Student: The target is a bacterial exonuclease domain-containing protein: MKNFVAIDFETANYEPTSICSVGLVVVRGGEITQRMHRLVCPEPDYYIRRFSEQVHGIYPADTCGAPTFDAVWSEIVPWVEGLPFVAHNKAFDERVLRAACRMYGIDYTYGTFLCTLRQARRVIPRTSIANYRLPTVCAYLGIPFDRHHYALADAEGCARIALRLWGDEE

The starting minibinder is: MPISQDELNEIFLKAYRLYREFRAAGRTEIPGGLTHQEVEDLFFENYEAGPTLDDPDSPEAEALYQSFAAKLRRVIAALRQ

Folding the sequences together gives this model.
Amino acid sequence: MKNFVAIDFETANYEPTSICSVGLVVVRGGEITQRMHRLVCPEPDYYIRRFSEQVHGIYPADTCGAPTFDAVWSEIVPWVEGLPFVAHNKAFDERVLRAACRMYGIDYTYGTFLCTLRQARRVIPRTSIANYRLPTVCAYLGIPFDRHHYALADAEGCARIALRLWGDEE
Amino acid sequence: MPISQDELNEIFLKAYRLYREFRAAGRTEIPGGLTHQEVEDLFFENYEAGPTLDDPDSPEAEALYQSFAAKLRRVIAALRQ
């Protein structure tokens, strides 16, 4: 697979609409051609302290002046149009994207949303790996990865996993 | 009966929203012997289990679905007292 967008969302709280950052990595011709990170004003606009402190390091002060998801998404669309999405544990990111689009009345149709977690489980024996979480799969494949839960770093890790696990079919 | 990923997510959000309402109402003691720490830990544990729960090939997934659903239903029942 040589043409795709790897995407990662971080959320401020347990509501699936509460996106506080988006990271994306565009792959064309098997190469990373674009990287984008945007802070998003979450809706509802509150943070679970444990998320800020233990997950992503994003605090209310970081997003108080950020645009809402609809404005951020309109910036993103030109970069992602016509490409399949990829995420590590796509069930999370797909649910978040769908909830946010519904909230803001965004009529977005995507063709394919692929999952690097599911692909890693298919091709990496369970006995060879402790789990299929993003940092563990990156380590198994020799992909440098040291800032888990930063959306752009997570999206890049995901993109590099996808290039390794789908890349050599021809 | 298997619990779908969507069913668990709905139970989770219901428990979470009830808990926020409970806290906003100024109530300090959860009926049924539950502590705030136990409830908050349950929510975070469910959140952190997402990769395992969302992996259809995981041999542990169904047991985890049932376990989290049972615990979250207990929280819902307690918060409604």

All structures and changes in binding here are predicted, not measured.

The first candidate changes the binder's asparagine 9 to phenylalanine, arginine 23 to valine and proline 51 to glutamate. Asn9 rests against target Arg95, Pro51 against target Arg133, and Arg23 has no lasting contact. Does it attach better?

Tutor: Yes, in the prediction, and it becomes the best design so far. Phe9 reaches target Pro16 as well as Arg95, which now pairs with binder Asp6. Glu51 only grazes the target and Val23 stays clear. The ring's extra packing may help, though no substitution is tested alone.

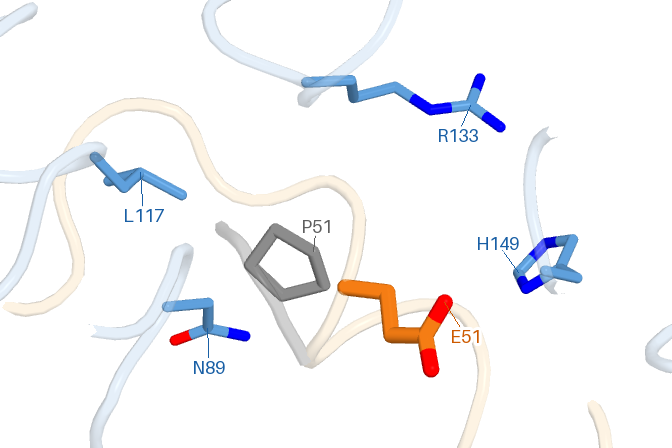
Proline 51 to glutamate near target Asn89 and Arg133, with the old side chain gray, the new orange and target residues blue. Only one of the repeated predictions is pictured each time, with dashes for its possible hydrogen bonds; the text goes by what most predictions agree on, which may be fewer bonds.

Student: Next come phenylalanine 9 to tryptophan, leucine 13 to tryptophan and aspartate 55 to glutamate. Phe9 and Leu13 share target Pro16, and Asp55 pairs with target Arg121. Does it hold more tightly?

Tutor: No, its predicted grip loosens greatly. Trp9 loses steady contact, Trp13 shifts to target Glu15 and Glu55 forms no salt bridge. The larger side chains probably fit poorly.

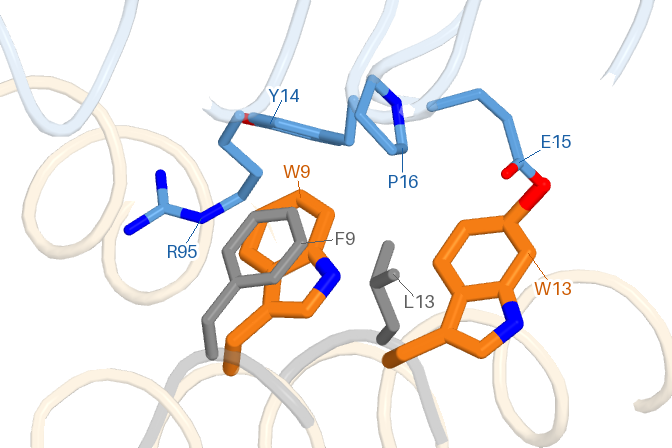
Leucine 13 and phenylalanine 9 to tryptophan, near target Pro16 and Arg95.

Student: Which way does affinity move with leucine 13 to methionine, phenylalanine 43 to valine and phenylalanine 44 to glutamate? Leu13 touches target Pro16, and both rings meet target Tyr14, Phe44 through its backbone. Phe44 also covers target Arg50, Phe51 and Val55.

Tutor: Downward, as modelled. Met13 and Val43 still make contact, but Glu44 keeps only Arg50. Its new salt bridge seemingly cannot replace hydrophobic packing.

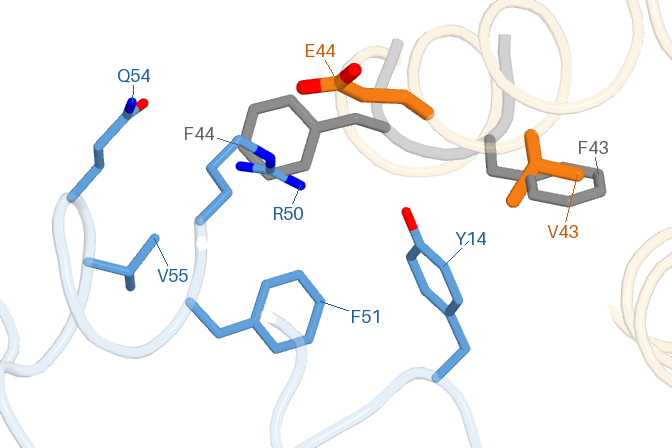
Phenylalanine 44 to glutamate and phenylalanine 43 to valine, near target Tyr14, Arg50 and Phe51.

Student: Does it attach better with tyrosine 16 to histidine and aspartate 54 to tyrosine? Tyr16 touches target Tyr14 and hydrogen-bonds to target Tyr46, while Asp54 contacts target Arg121, Arg126 and Tyr132.

Tutor: No, predicted binding is about as before. His16 preserves both contacts. Tyr54 keeps just a backbone hydrogen bond to Arg121, suggesting the aspartate is dispensable.

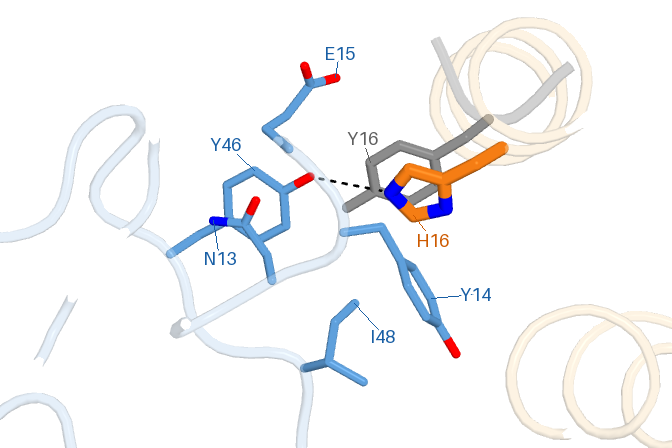
Tyrosine 16 to histidine, near target Tyr14 and Tyr46.

Student: Take tyrosine 16 to aspartate, again replacing the ring beside target Tyr14 and Tyr46, with threonine 52 to arginine, where Thr52 touches target Arg133. Is the hold tighter?

Tutor: Yes, by prediction, making this the best design so far. Asp16 keeps Tyr14, loses the hydrogen bond and sits near the like-charged target Glu15, while Arg52 only brushes Arg133. Those contacts don't explain the gain, but a new salt bridge from binder Arg20 to Glu15 might.

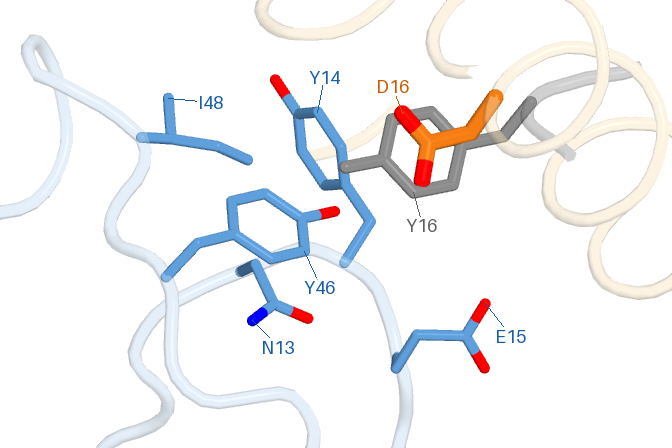
Tyrosine 16 to aspartate, near target Tyr14, Glu15 and Tyr46.

Student: Where does affinity go with arginine 17 to methionine, arginine 20 to glutamate and aspartate 41 to phenylalanine? Both arginines pair with target Glu15, Arg20 also bonds to target Tyr46, and Asp41 pairs with target Arg50.

Tutor: Sharply downward in the prediction, with no reliable bound arrangement. Stripping these charge pairs and putting an acid near Glu15 is the likely cause.

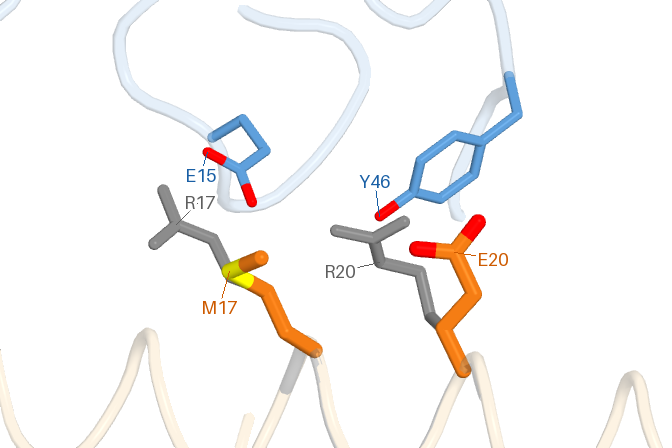
Arginine 20 to glutamate and arginine 17 to methionine, laid onto the earlier design's pose near target Glu15 and Tyr46.

Student: Does attachment improve with phenylalanine 12 to tyrosine, arginine 17 to glutamate and phenylalanine 43 to tryptophan? Both rings lie against target Tyr14, and Arg17 pairs with target Glu15.

Tutor: No, it is predicted to attach far less well, and its placement is uncertain. Glu17 may repel Glu15, and the larger rings may crowd Tyr14.

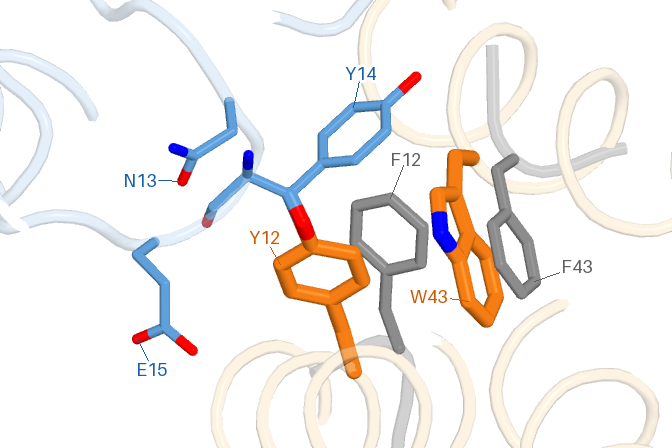
Phenylalanine 12 to tyrosine and phenylalanine 43 to tryptophan, near target Tyr14.

Student: Now arginine 17 to glutamate comes with phenylalanine 9 to glutamate and aspartate 54 to asparagine. The originals contact target Glu15, Pro16 and Arg95, and the region around Arg126, respectively. Is the grip firmer?

Tutor: No, the computed grip is far looser. Glu9 pairs with Arg95 but abandons Pro16, Glu17 has no stable partner and Asn54 keeps only its backbone bond. Since position 54 tolerated tyrosine, the glutamates are likelier culprits.

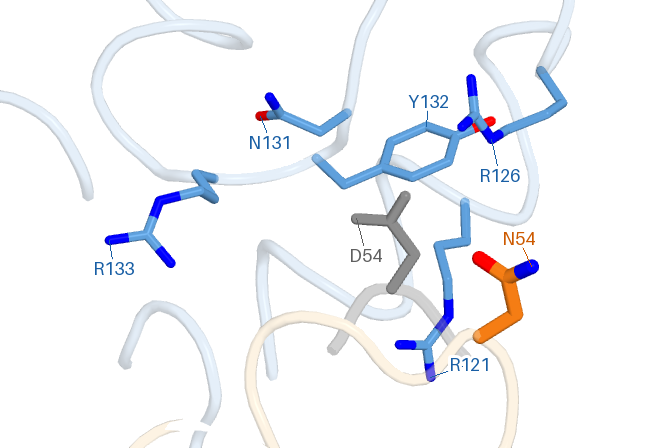
Aspartate 54 to asparagine, near target Arg121, Arg126 and Tyr132.

Student: How does affinity move with glutamine 37 to glycine and glycine 50 to leucine? The originals only skim target Arg50 and Asn89, respectively.

Tutor: Predicted affinity stays put. Gly37 loses touch and Leu50 still skims Asn89, so both positions seem peripheral.

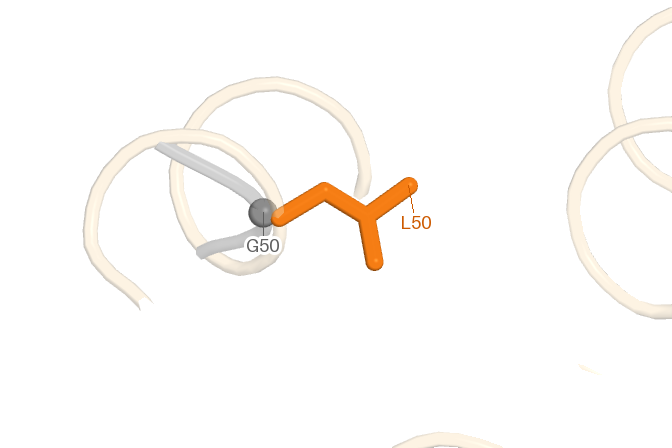
Glycine 50 to leucine, with no target residue close enough to draw.

Student: Does it attach better with glutamine 5 to alanine, aspartate 16 to tyrosine and tyrosine 47 to alanine? Gln5 grazes target Ala91 and Arg95, Asp16 touches target Tyr14, and Tyr47 lies against target Tyr14 and Phe51.

Tutor: No, less well, as modelled. Ala5 contributes little contact. Tyr16 regains target Tyr46, but binder Arg20 loses target Glu15, and Ala47 cannot reach Phe51. Either loss could matter.

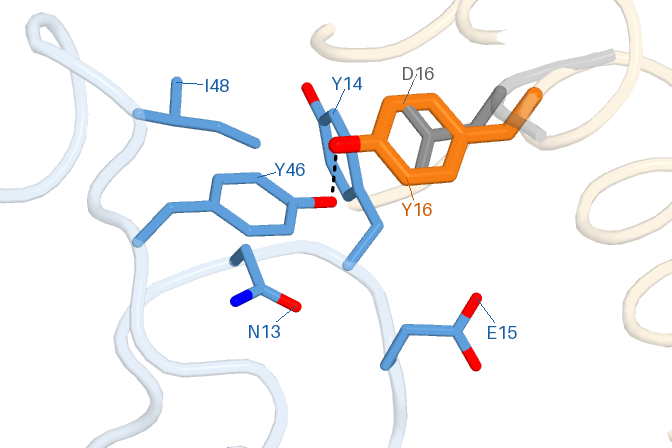
Aspartate 16 to tyrosine, near target Tyr14, Glu15 and Tyr46.

Student: Suppose aspartate 16 to tyrosine and tyrosine 47 to alanine come with phenylalanine 43 to leucine instead. All three originals touch target Tyr14. Does that hold more tightly?

Tutor: No, the predicted hold weakens. All three still touch Tyr14, but the same two contacts vanish, pointing to the shared substitutions without separating them.

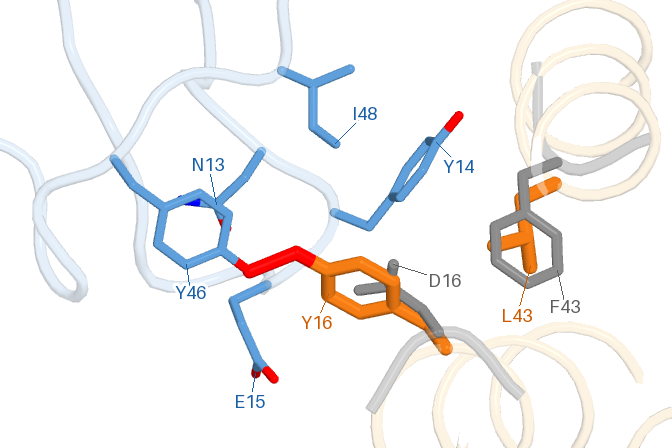
Aspartate 16 to tyrosine and phenylalanine 43 to leucine, near target Tyr14 and Tyr46.

Student: Which direction does affinity take with glutamate 40 to lysine and tyrosine 47 to phenylalanine? Glu40 brushes target Tyr14, and Tyr47 sits against it and target Phe51.

Tutor: Computed affinity stays level. Lys40 remains marginal, while Phe47 keeps both contacts and adds target Phe92. The ring seems to matter more than the hydroxyl.

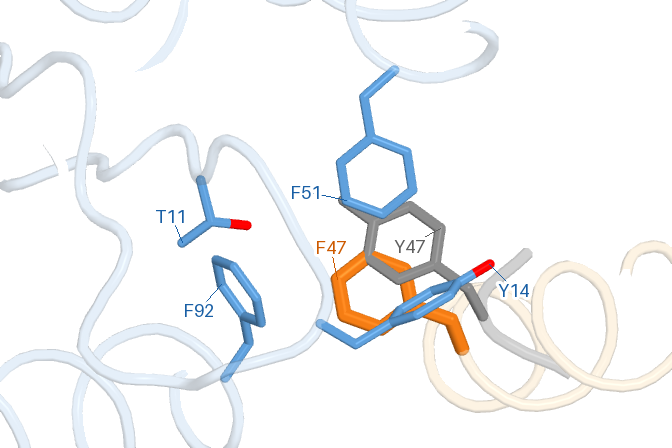
Tyrosine 47 to phenylalanine, near target Tyr14, Phe51 and Phe92.

Student: Is attachment better with glutamine 5 to methionine, leucine 13 to methionine and aspartate 41 to tyrosine? Gln5 skims the target, Leu13 touches target Glu15 and Pro16, and Asp41 pairs with target Arg50.

Tutor: No, it is expected to attach less well. Met5 settles on target Ala91 and Met13 adds target Tyr14, but Tyr41 finds no steady partner. The lost salt bridge may outweigh the added packing.

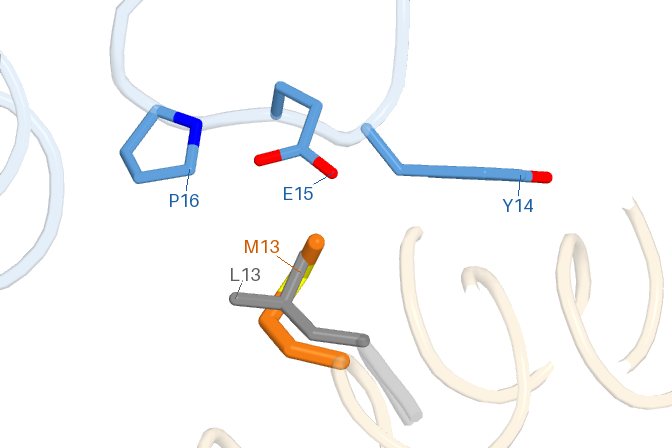
Leucine 13 to methionine, near target Tyr14, Glu15 and Pro16.

Student: Consider leucine 13 to phenylalanine, glutamate 40 to lysine and phenylalanine 44 to leucine. Leu13 meets target Glu15 and Pro16, Glu40 grazes target Tyr14, and Phe44 covers target Arg50, Phe51 and Val55. Is the grip tighter?

Tutor: No, the modelled grip loosens greatly. Leu44 misses Phe51 and Val55, and Phe13 keeps Pro16 while binder Phe9 loses it, perhaps through crowding. Lys40, now out of contact, was tolerated earlier.

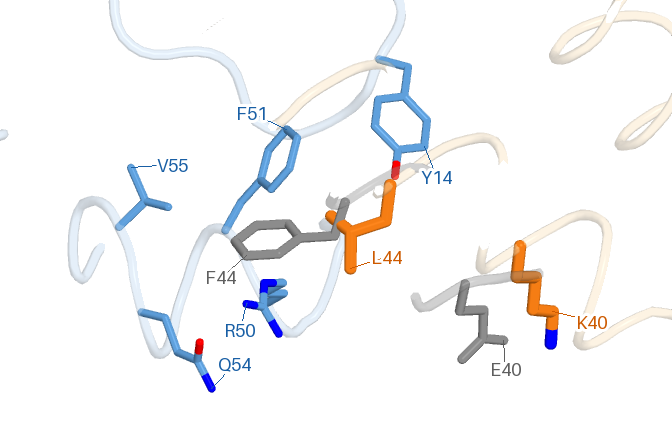
Phenylalanine 44 to leucine and glutamate 40 to lysine, near target Tyr14, Phe51 and Val55.

Student: Where does affinity head with leucine 13 to tyrosine, aspartate 16 to valine and tyrosine 47 to isoleucine? Leu13 touches target Glu15 and Pro16, the others target Tyr14, and Tyr47 also target Phe51.

Tutor: Steeply downward, by prediction. Tyr13 lies on Pro16 and target Arg95, apparently displacing binder Phe9 from Pro16. Val16 and Ile47 keep Tyr14, but the Phe51 contact goes, probably adding to the cost.

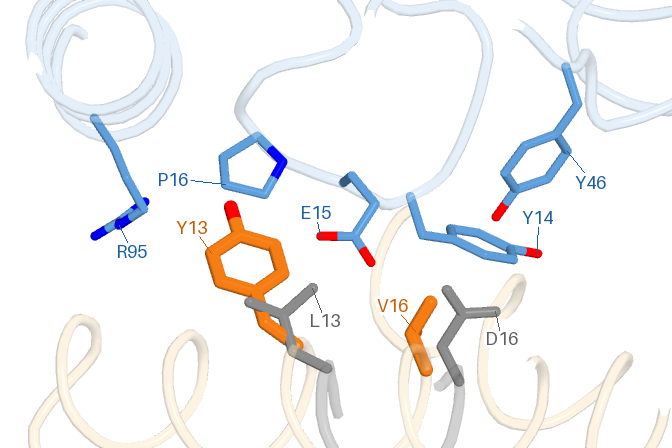
Leucine 13 to tyrosine and aspartate 16 to valine, near target Tyr14, Pro16 and Arg95.

Student: Which design is best overall?

Tutor: The fifth candidate, predicted to bind better than the start, with a confidently modelled interface. It carries Phe9, Asp16, Val23, Glu51 and Arg52: MPISQDELFEIFLKADRLYREFVAAGRTEIPGGLTHQEVEDLFFENYEAGERLDDPDSPEAEALYQSFAAKLRRVIAALRQ

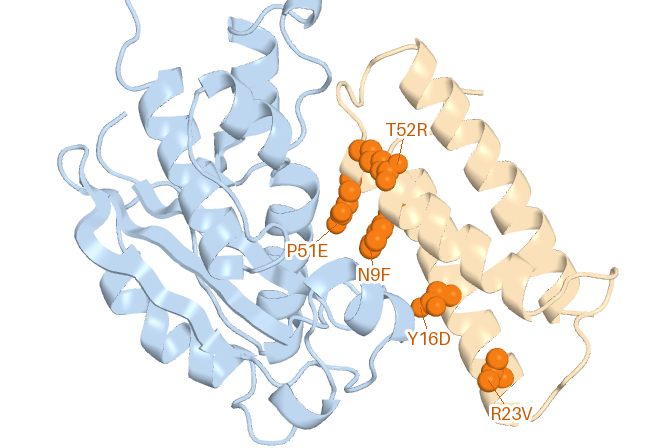
The final complex, with the target pale blue, the binder pale orange and the changed side chains as orange spheres.

Student: What does this target want from a binder?

Tutor: The predictions favor hydrophobic packing flanked by complementary charges, though the grouped substitutions leave individual roles uncertain. On the binder's first helix, they favor Phe9 and Leu13 against target Pro16, and Arg17 and Arg20 facing target Glu15, with aspartate accepted at 16. Binder Phe12, Phe43 and an aromatic ring at 47 surround target Tyr14, while Phe44 and that ring reach target Phe51. Binder Asp6, Asp41 and Asp55 pair with target Arg95, Arg50 and Arg121, respectively.

They disfavor bulky rings at binder position 13, tryptophan or glutamate at 9, acids at 17 or 20, losing Asp41, and non-aromatic side chains at 44 or 47.